The target is the putative Fis-like DNA-binding protein from Pseudomonadota.

Target sequence: MSLASTQTAAHTPKKFSSVSKTKKTEPLREAVRDALSRYFDQLNGADPAELYQLVIEQVERPLFRTVMDHTGGNQSRAAQILGISRSTLRKKLAQYEIE

Starting antibody Fv, with each chain numbered sequentially: VH: EVQLVESGGGLVQPGGSLRLSCAASGFTFSDYEMNWVRQAPGKGLEWVGEIDTESDGGTTHYAESVKGRFTISRDDSKNSLYLQMNSLKTEDTAVYYCARMVITESDSGFETFYFDPWGQGTTVTVSS VL: DIVMTQTPLSLSVTPGQPASISCKSSQSLTFKGKAAYLNWVLQKPGQSPQRLIYEGSKRASGVPDRFSGSGSGTDFTLKISRVEAEDVGVYYCMQTKLFATFGQGTKLEIK

In silico complex, binder last:
């Protein structure tokens, strides 16, 4: 998603609409669908590689950052909130370099 | 008063097995993750593996150099940590330490982690 | 894997002079600007390792105030303001962000 957008966006000068759009509430599943639809459109028929990993990272990175921020860096509470072991959380935090 | 005492080291031939023990006292052993660290003669410290608390699933993790050959276990009723070493190699010759992982909360609420205490170590020599 | 790199690997210091040991990590060991996962460990000759500094800069009980730790991100320093004979040994930096990993160690000798 973001990789294709950031790498190919150089051909279009940015023209900002009003904060680009008004805030809209939608289910997470629809936000993911919309993002994927836009991502595929930007590929002009090319097939992406490693799509599963790309999508999972896009969800997991903000998930772990948000929960860690919520707990003020308390991994025990964050793991409890996430419903995973602290060991699993530590691996994910290192993988995504959350700081 | 908090103490860790390793035992079970000795001389063993390559391909052999050995089981190390770490006896804990002066703290609630079941509340703490435990680690094994080793030091080859004249070398630095090398992490061997860890075991989580029972409440975190008792999960173990190992350094790549020992994975598949070493098994960490704990018996909370005996305040004891174990290291089962199989298929020993000469490279496994070292002093083996157990160490308690302490998790503490900073003034800002985040958790930080350190080893305290360390045991006195037990020597394993793998030689023909 | 989080790799820890220490410099120098050995240090010979005249008693009363300062000493400085650098540690670099392959990944940030801080959380929101605080050195949450960086530790220093001392192994005196013939002894087991012992805790020296935790949380990047906090001295363990019984550690003299001539020892100080500092740094953030991937760069950390241990300083001894005035080296004494009892300070000889090997100093290790250690990360606890993911499992544990040690630097190579810095051997401090009195000259």

All structures and effects on binding described here come from computational prediction, not from laboratory measurement.

## Mutant 1: VH 105

VH p.Glu105Tyr replaces a CDR-H3 glutamate that only grazes target Asn74. Recognition of the target is predicted to be poorer, so the starting design remains the incumbent. The mutant has no reliable pose, and such a faint original contact does not explain the loss.

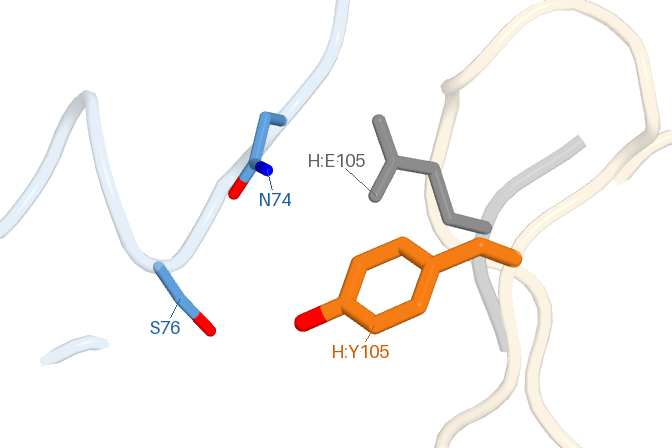
VH p.Glu105Tyr with target Asn74 and Ser76, showing the old side chain in gray, the new one in orange and target residues in blue. In every panel, a dashed line is a polar contact in that particular model; a bond that most other predictions lack is treated as absent in the text.

## Mutant 2: VL 28 and 98

VL p.Ser28Asp changes a CDR-L1 serine that hydrogen-bonds to target Glu99, and VL p.Leu98Phe enlarges a CDR-L3 leucine resting against target Lys91 and Ala94. The complex is predicted to form about as readily, and neither mutation is kept.

The aspartate puts negative charge beside target Glu99, while the phenylalanine lies against target Leu93, Ala94 and Glu97. VH gains some contacts and loses others, so the effects may cancel.

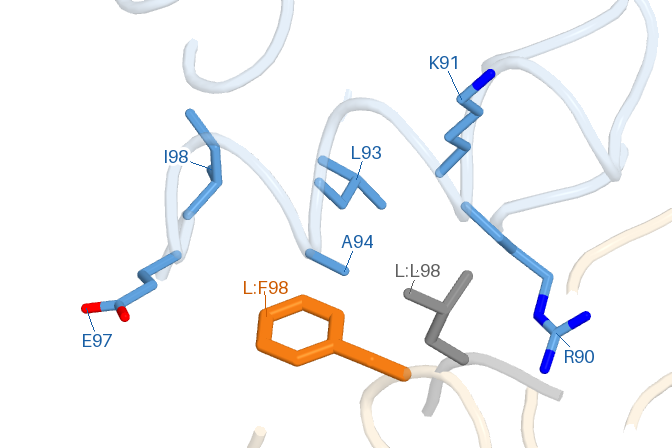
VL p.Leu98Phe with target Arg90, Lys91, Leu93, Ala94, Glu97 and Ile98.

## Mutant 3: VH 103

VH p.Ile103Phe puts an aromatic ring where a CDR-H3 isoleucine packs against target Arg86. The model suggests a looser binder than the incumbent, and the mutation is dropped. No dependable pose emerges; perhaps a flat ring fits beside the arginine less well than a branched aliphatic chain.

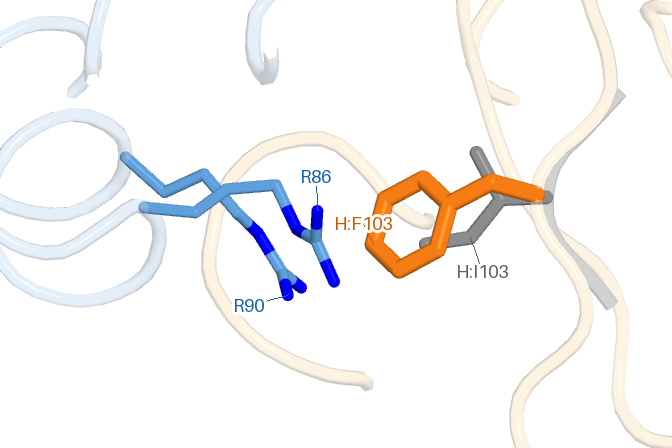
VH p.Ile103Phe with target Arg86 and Arg90.

## Mutant 4: VL 27

VL p.Gln27Tyr replaces a CDR-L1 glutamine that hydrogen-bonds to the backbone of target Ala94 and leans on that residue and Glu97. The mutant is expected to lose affinity, so glutamine stays. The tyrosine cannot be placed with confidence, but losing the amide's hydrogen bond is a plausible cost.

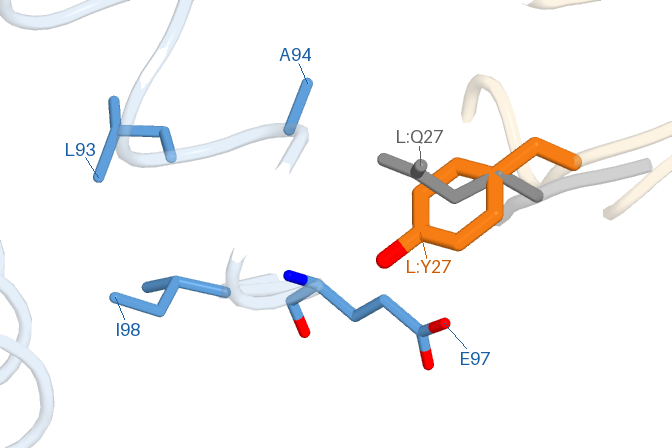
VL p.Gln27Tyr with target Leu93, Ala94, Glu97 and Ile98.

## Mutant 5: VH 109 and 111

VH p.Gly109Tyr and VH p.Glu111Asp both sit in CDR-H3. The glycine skims target Thr71 through Asn74. The glutamate contacts target Asn74 and hydrogen-bonds to the backbones of Gly73, Gln75 and Ser76, plus the Ser76 side chain.

The predicted verdict is reduced binding, and both are discarded. The pose is uncertain. Aspartate may be too short for that network, or tyrosine may crowd the target loop.

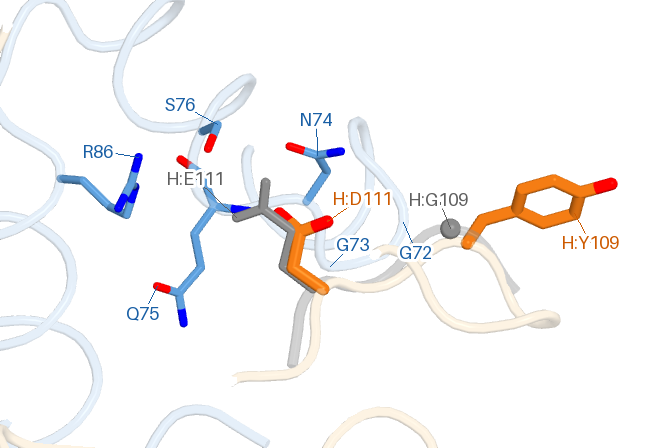
VH p.Gly109Tyr and VH p.Glu111Asp, overlaid on the incumbent's pose, with target Gly72 through Ser76 and Arg86.

## Mutant 6: VL 97 and 98

In CDR-L3, VL p.Lys97Tyr changes a lysine that lightly touches the target around Arg90 and Ala94, and VL p.Leu98Asp changes the leucine against target Lys91 and Ala94. Modelled recognition is poorer, and the incumbent stands. There is no trustworthy pose to inspect. Putting a charge into a packing contact could be costly, though the tyrosine may contribute too.

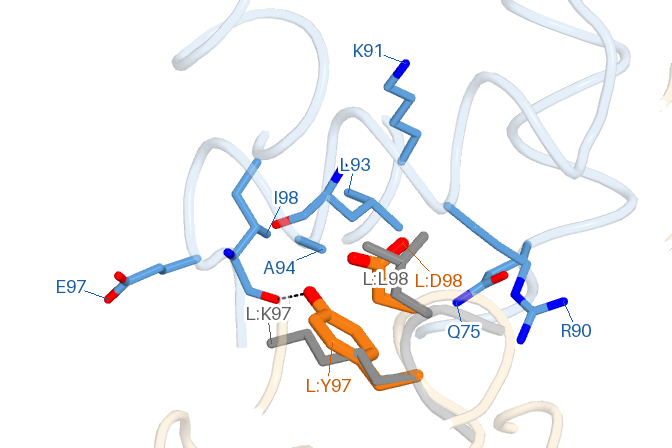
VL p.Lys97Tyr and VL p.Leu98Asp with target residues including Arg90, Lys91 and Ala94.

## Mutant 7: VH 32 and 52

VH p.Tyr32His alters a CDR-H1 residue with no persistent target contact, and VH p.Asp52Glu lengthens a CDR-H2 acid that just reaches target Ser87. The complex is predicted to form more readily, and this mutant becomes the incumbent.

The glutamate hydrogen-bonds to target Ser87, VL Leu98 adds packing against target Arg90, and the histidine makes no lasting contact. The extra methylene may supply useful reach, but neither mutation is tested alone.

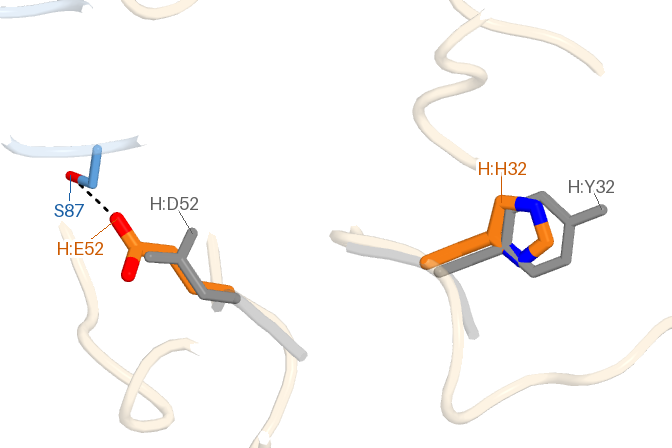
VH p.Asp52Glu and VH p.Tyr32His with target Ser87.

## Mutant 8: VH 110 and VL 28

VH p.Phe110Tyr adds a hydroxyl to the CDR-H3 ring lying against target Gly73, while VL p.Ser28Asn replaces the serine bonded to target Glu99. The binder is predicted to be far looser than the incumbent and is set aside. Its placement is unresolved. The hydroxyl may be hard to accommodate, or asparagine may spoil the serine's bonding geometry.

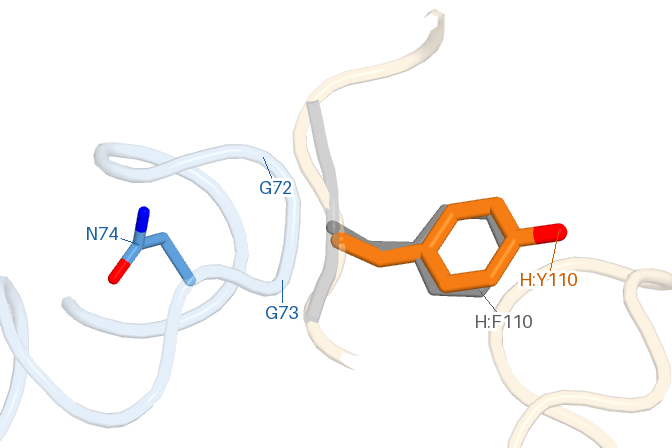
VH p.Phe110Tyr with target Gly72, Gly73 and Asn74.

## Mutant 9: VL 32 and 96

VL p.Lys32Tyr replaces the CDR-L1 lysine salt-bridged to target Asp69. VL p.Thr96His changes a CDR-L3 residue whose backbone hydrogen-bonds to target Arg90. The mutant is expected to lose affinity and is not kept.

The tyrosine packs against and hydrogen-bonds to target Met68, Asp69 and Glu99, and a little packing appears elsewhere. However, the salt bridge is gone, the histidine only brushes target Arg90, and VL Gln27 lets go of target Ala94 and Glu97. The new contacts apparently do not repay those losses.

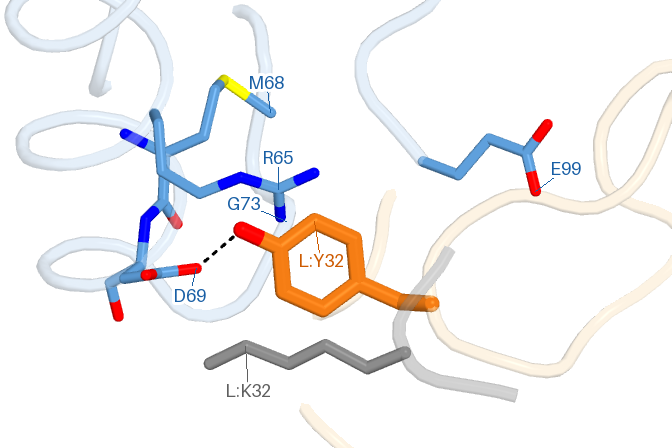
VL p.Lys32Tyr with target Arg65, Met68, Asp69, Gly73 and Glu99.

## Mutant 10: VH 103

VH p.Ile103Gly removes the CDR-H3 side chain that rests on target Arg86. The computed verdict is greatly reduced binding, so isoleucine stays. No convincing pose is found. Since phenylalanine also fares worse, this site probably needs a particular size and shape, and glycine may additionally loosen the loop.

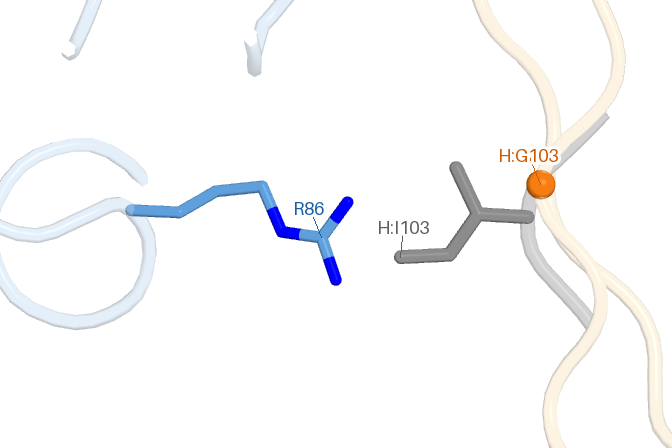
VH p.Ile103Gly with target Arg86.

## Mutant 11: VH 33 and VL 37

VH p.Glu33Leu replaces the CDR-H1 acid salt-bridged to target Arg86 and Arg90, and VL p.Tyr37Leu replaces the CDR-L1 tyrosine hydrogen-bonded to target Gln75. Predicted recognition is much poorer, and both are dropped. The complex cannot be modelled confidently. Leucine can make neither polar interaction, which likely matters, although the two losses cannot be separated.

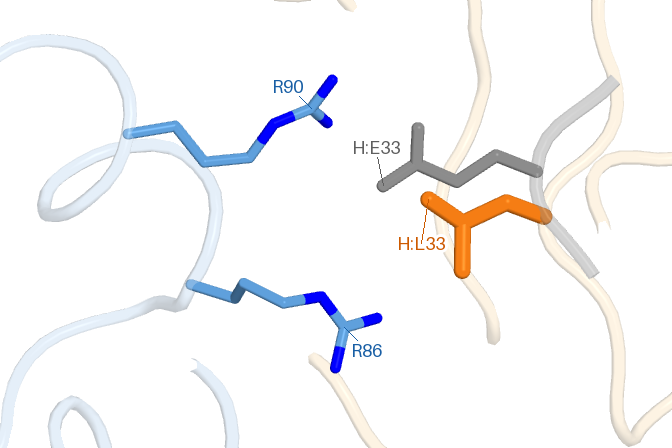
VH p.Glu33Leu with target Arg86 and Arg90.

## Mutant 12: VH 52 and 108

VH p.Glu52Arg reverses the charge of the CDR-H2 residue bonded to target Ser87, and VH p.Ser108Leu changes a CDR-H3 serine that grazes target Gly72. The complex is predicted to form less readily, leaving the incumbent in place.

The arginine touches target Ser87 without the hydrogen bond and sits near target Arg86 and Arg90, while the leucine finds no stable partner. Charge repulsion is the likeliest explanation.

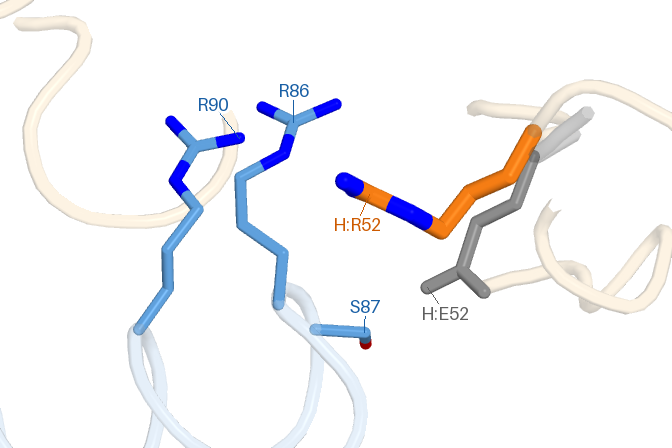
VH p.Glu52Arg with target Arg86, Ser87 and Arg90.

## Mutant 13: VH 101

VH p.Met101Tyr replaces a CDR-H3 methionine in marginal contact with target Arg90. The model suggests a tighter binder, which becomes the incumbent. The tyrosine only brushes target Arg86 and Arg90, and some VL contacts with target Gly72, Arg90 and Ala94 disappear, so the contacts do not explain the gain.

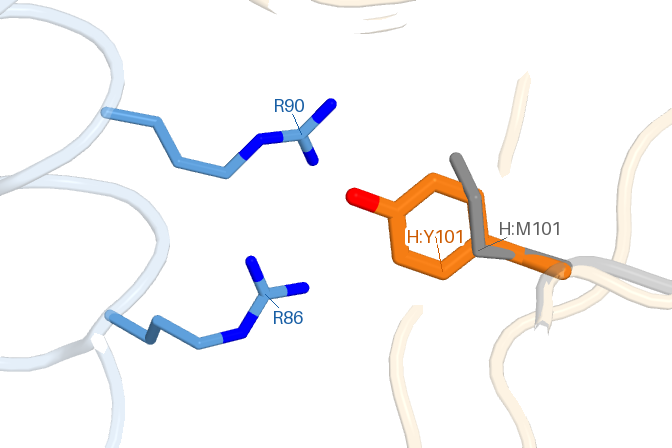
VH p.Met101Tyr with target Arg86 and Arg90.

## Mutant 14: VL 30 and 96

VL p.Thr30Ser trims a CDR-L1 residue that skims target Ile98 and Glu99. VL p.Thr96Ile replaces a CDR-L3 threonine that now only grazes target Arg90. The mutant is expected to gain affinity, and both mutations are carried forward.

Both new residues still make only faint contact, but VH Tyr101 now hydrogen-bonds to and packs against target Arg86. The benefit may therefore be indirect, and it cannot be assigned to either mutation.

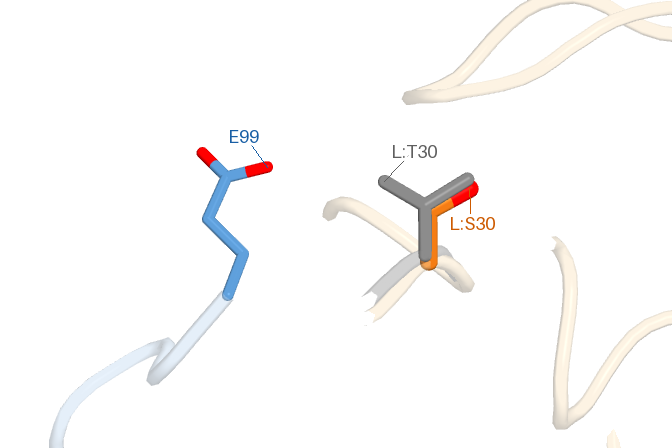
VL p.Thr30Ser with target Glu99.

## Mutant 15: VH 111 and VL 37

VH p.Glu111Arg replaces the CDR-H3 glutamate engaging target Gly73 through Ser76, and VL p.Tyr37Ile replaces the tyrosine bonded to target Gln75. The predicted verdict is sharply reduced binding, and the incumbent holds. No pose is reliable. Arginine's side chain cannot accept hydrogen bonds as a carboxylate does, and isoleucine has no hydroxyl, so either could be responsible.

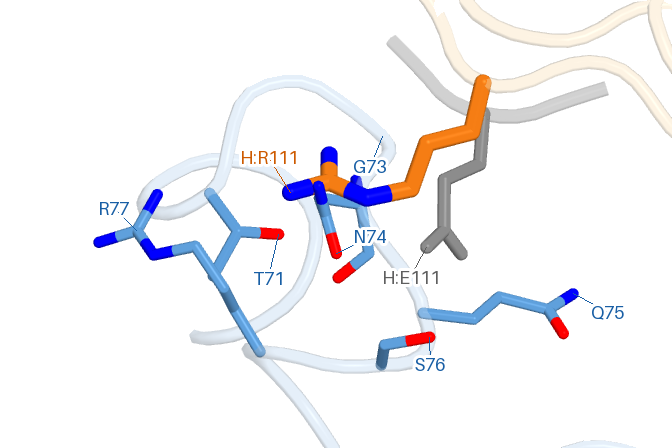
VH p.Glu111Arg, overlaid on the incumbent's pose, with target Thr71 and Gly73 through Arg77.

## Mutant 16: VH 52 and 101

VH p.Glu52Asn changes the glutamate bonded to target Ser87, and VH p.Tyr101Met restores methionine where tyrosine engages target Arg86. Predicted recognition is essentially intact, and the incumbent is retained.

Both new side chains only brush those partners, but VH Asp56 in CDR-H2 gains hydrogen bonds to the backbone of target Arg86 and Ser87. That may compensate, which suggests there is more than one way to hold this helix.

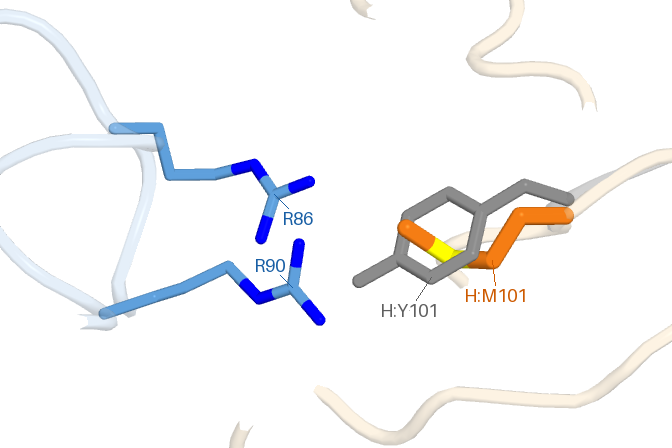
VH p.Tyr101Met with target Arg86 and Arg90.

## Mutant 17: VH 103 and VL 28

VH p.Ile103Trp enlarges the residue against target Arg86, and VL p.Ser28Arg replaces the serine bonded to target Glu99. The binder is predicted to be much looser than the incumbent and is rejected. Its pose is unclear. Tryptophan may be too bulky, in keeping with the other VH 103 mutants, but the arginine's own effect is unknown.

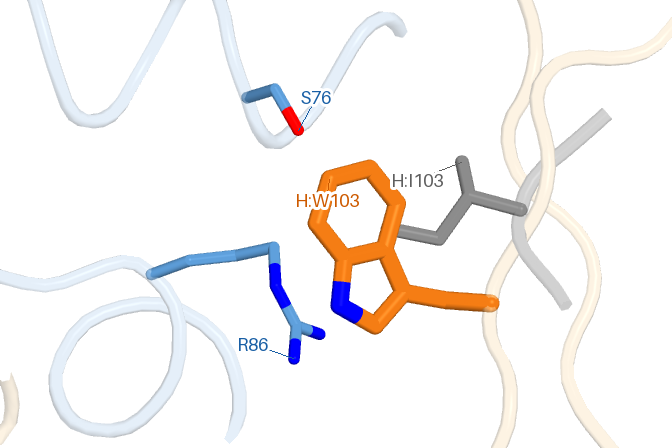
VH p.Ile103Trp with target Ser76 and Arg86.

## The resulting design

The best design is mutant 14, carrying VH p.Tyr32His, p.Asp52Glu and p.Met101Tyr with VL p.Thr30Ser and p.Thr96Ile. It is predicted to bind far better than the starting Fv, with moderate confidence in the modelled interface.

Final sequence: VH: EVQLVESGGGLVQPGGSLRLSCAASGFTFSDHEMNWVRQAPGKGLEWVGEIETESDGGTTHYAESVKGRFTISRDDSKNSLYLQMNSLKTEDTAVYYCARYVITESDSGFETFYFDPWGQGTTVTVSS VL: DIVMTQTPLSLSVTPGQPASISCKSSQSLSFKGKAAYLNWVLQKPGQSPQRLIYEGSKRASGVPDRFSGSGSGTDFTLKISRVEAEDVGVYYCMQIKLFATFGQGTKLEIK

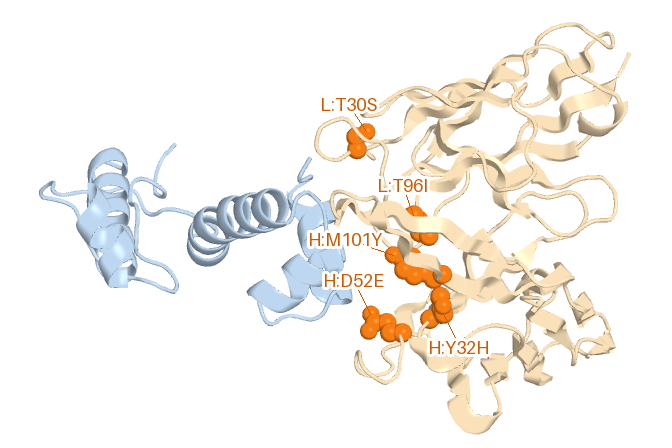
The whole final complex, with the target in pale blue, the binder in pale orange and side chains that differ from the start as orange spheres.

## What this target wants

Along the target helix bearing Arg86, Ser87 and Arg90, the predictions favor acids and hydrogen-bond partners. VH Glu33 and VH Glu50 supply salt bridges, while VH Glu52 and VH Tyr101 add hydrogen bonds, although the latter pair can be replaced together at little predicted cost. Medium-sized aliphatic side chains provide packing, most clearly VH Ile103 and more tentatively VL Leu98.

Across target Gly73 to Ser76, the favored arrangement is VH Glu111 as a hydrogen-bond hub, aromatic packing from VH Phe110 and VH Phe113, and the hydroxyl of VL Tyr37. CDR-L1 also offers polar VL Gln27 and VL Ser28 to target Ala94 and Glu99, aromatic VL Phe31 to target Met68 and Ile98, and positive VL Lys32 to target Asp69. Much of this rests on paired mutations or on modelled contacts alone.

The predictions argue against positive charge near the target's arginine pair, aromatics or glycine at VH 103, and trading established polar contacts for hydrophobic bulk. Every predicted gain comes from positions that touch the target lightly or not at all when mutated, so those are the more promising places to vary, though they carry no guarantee.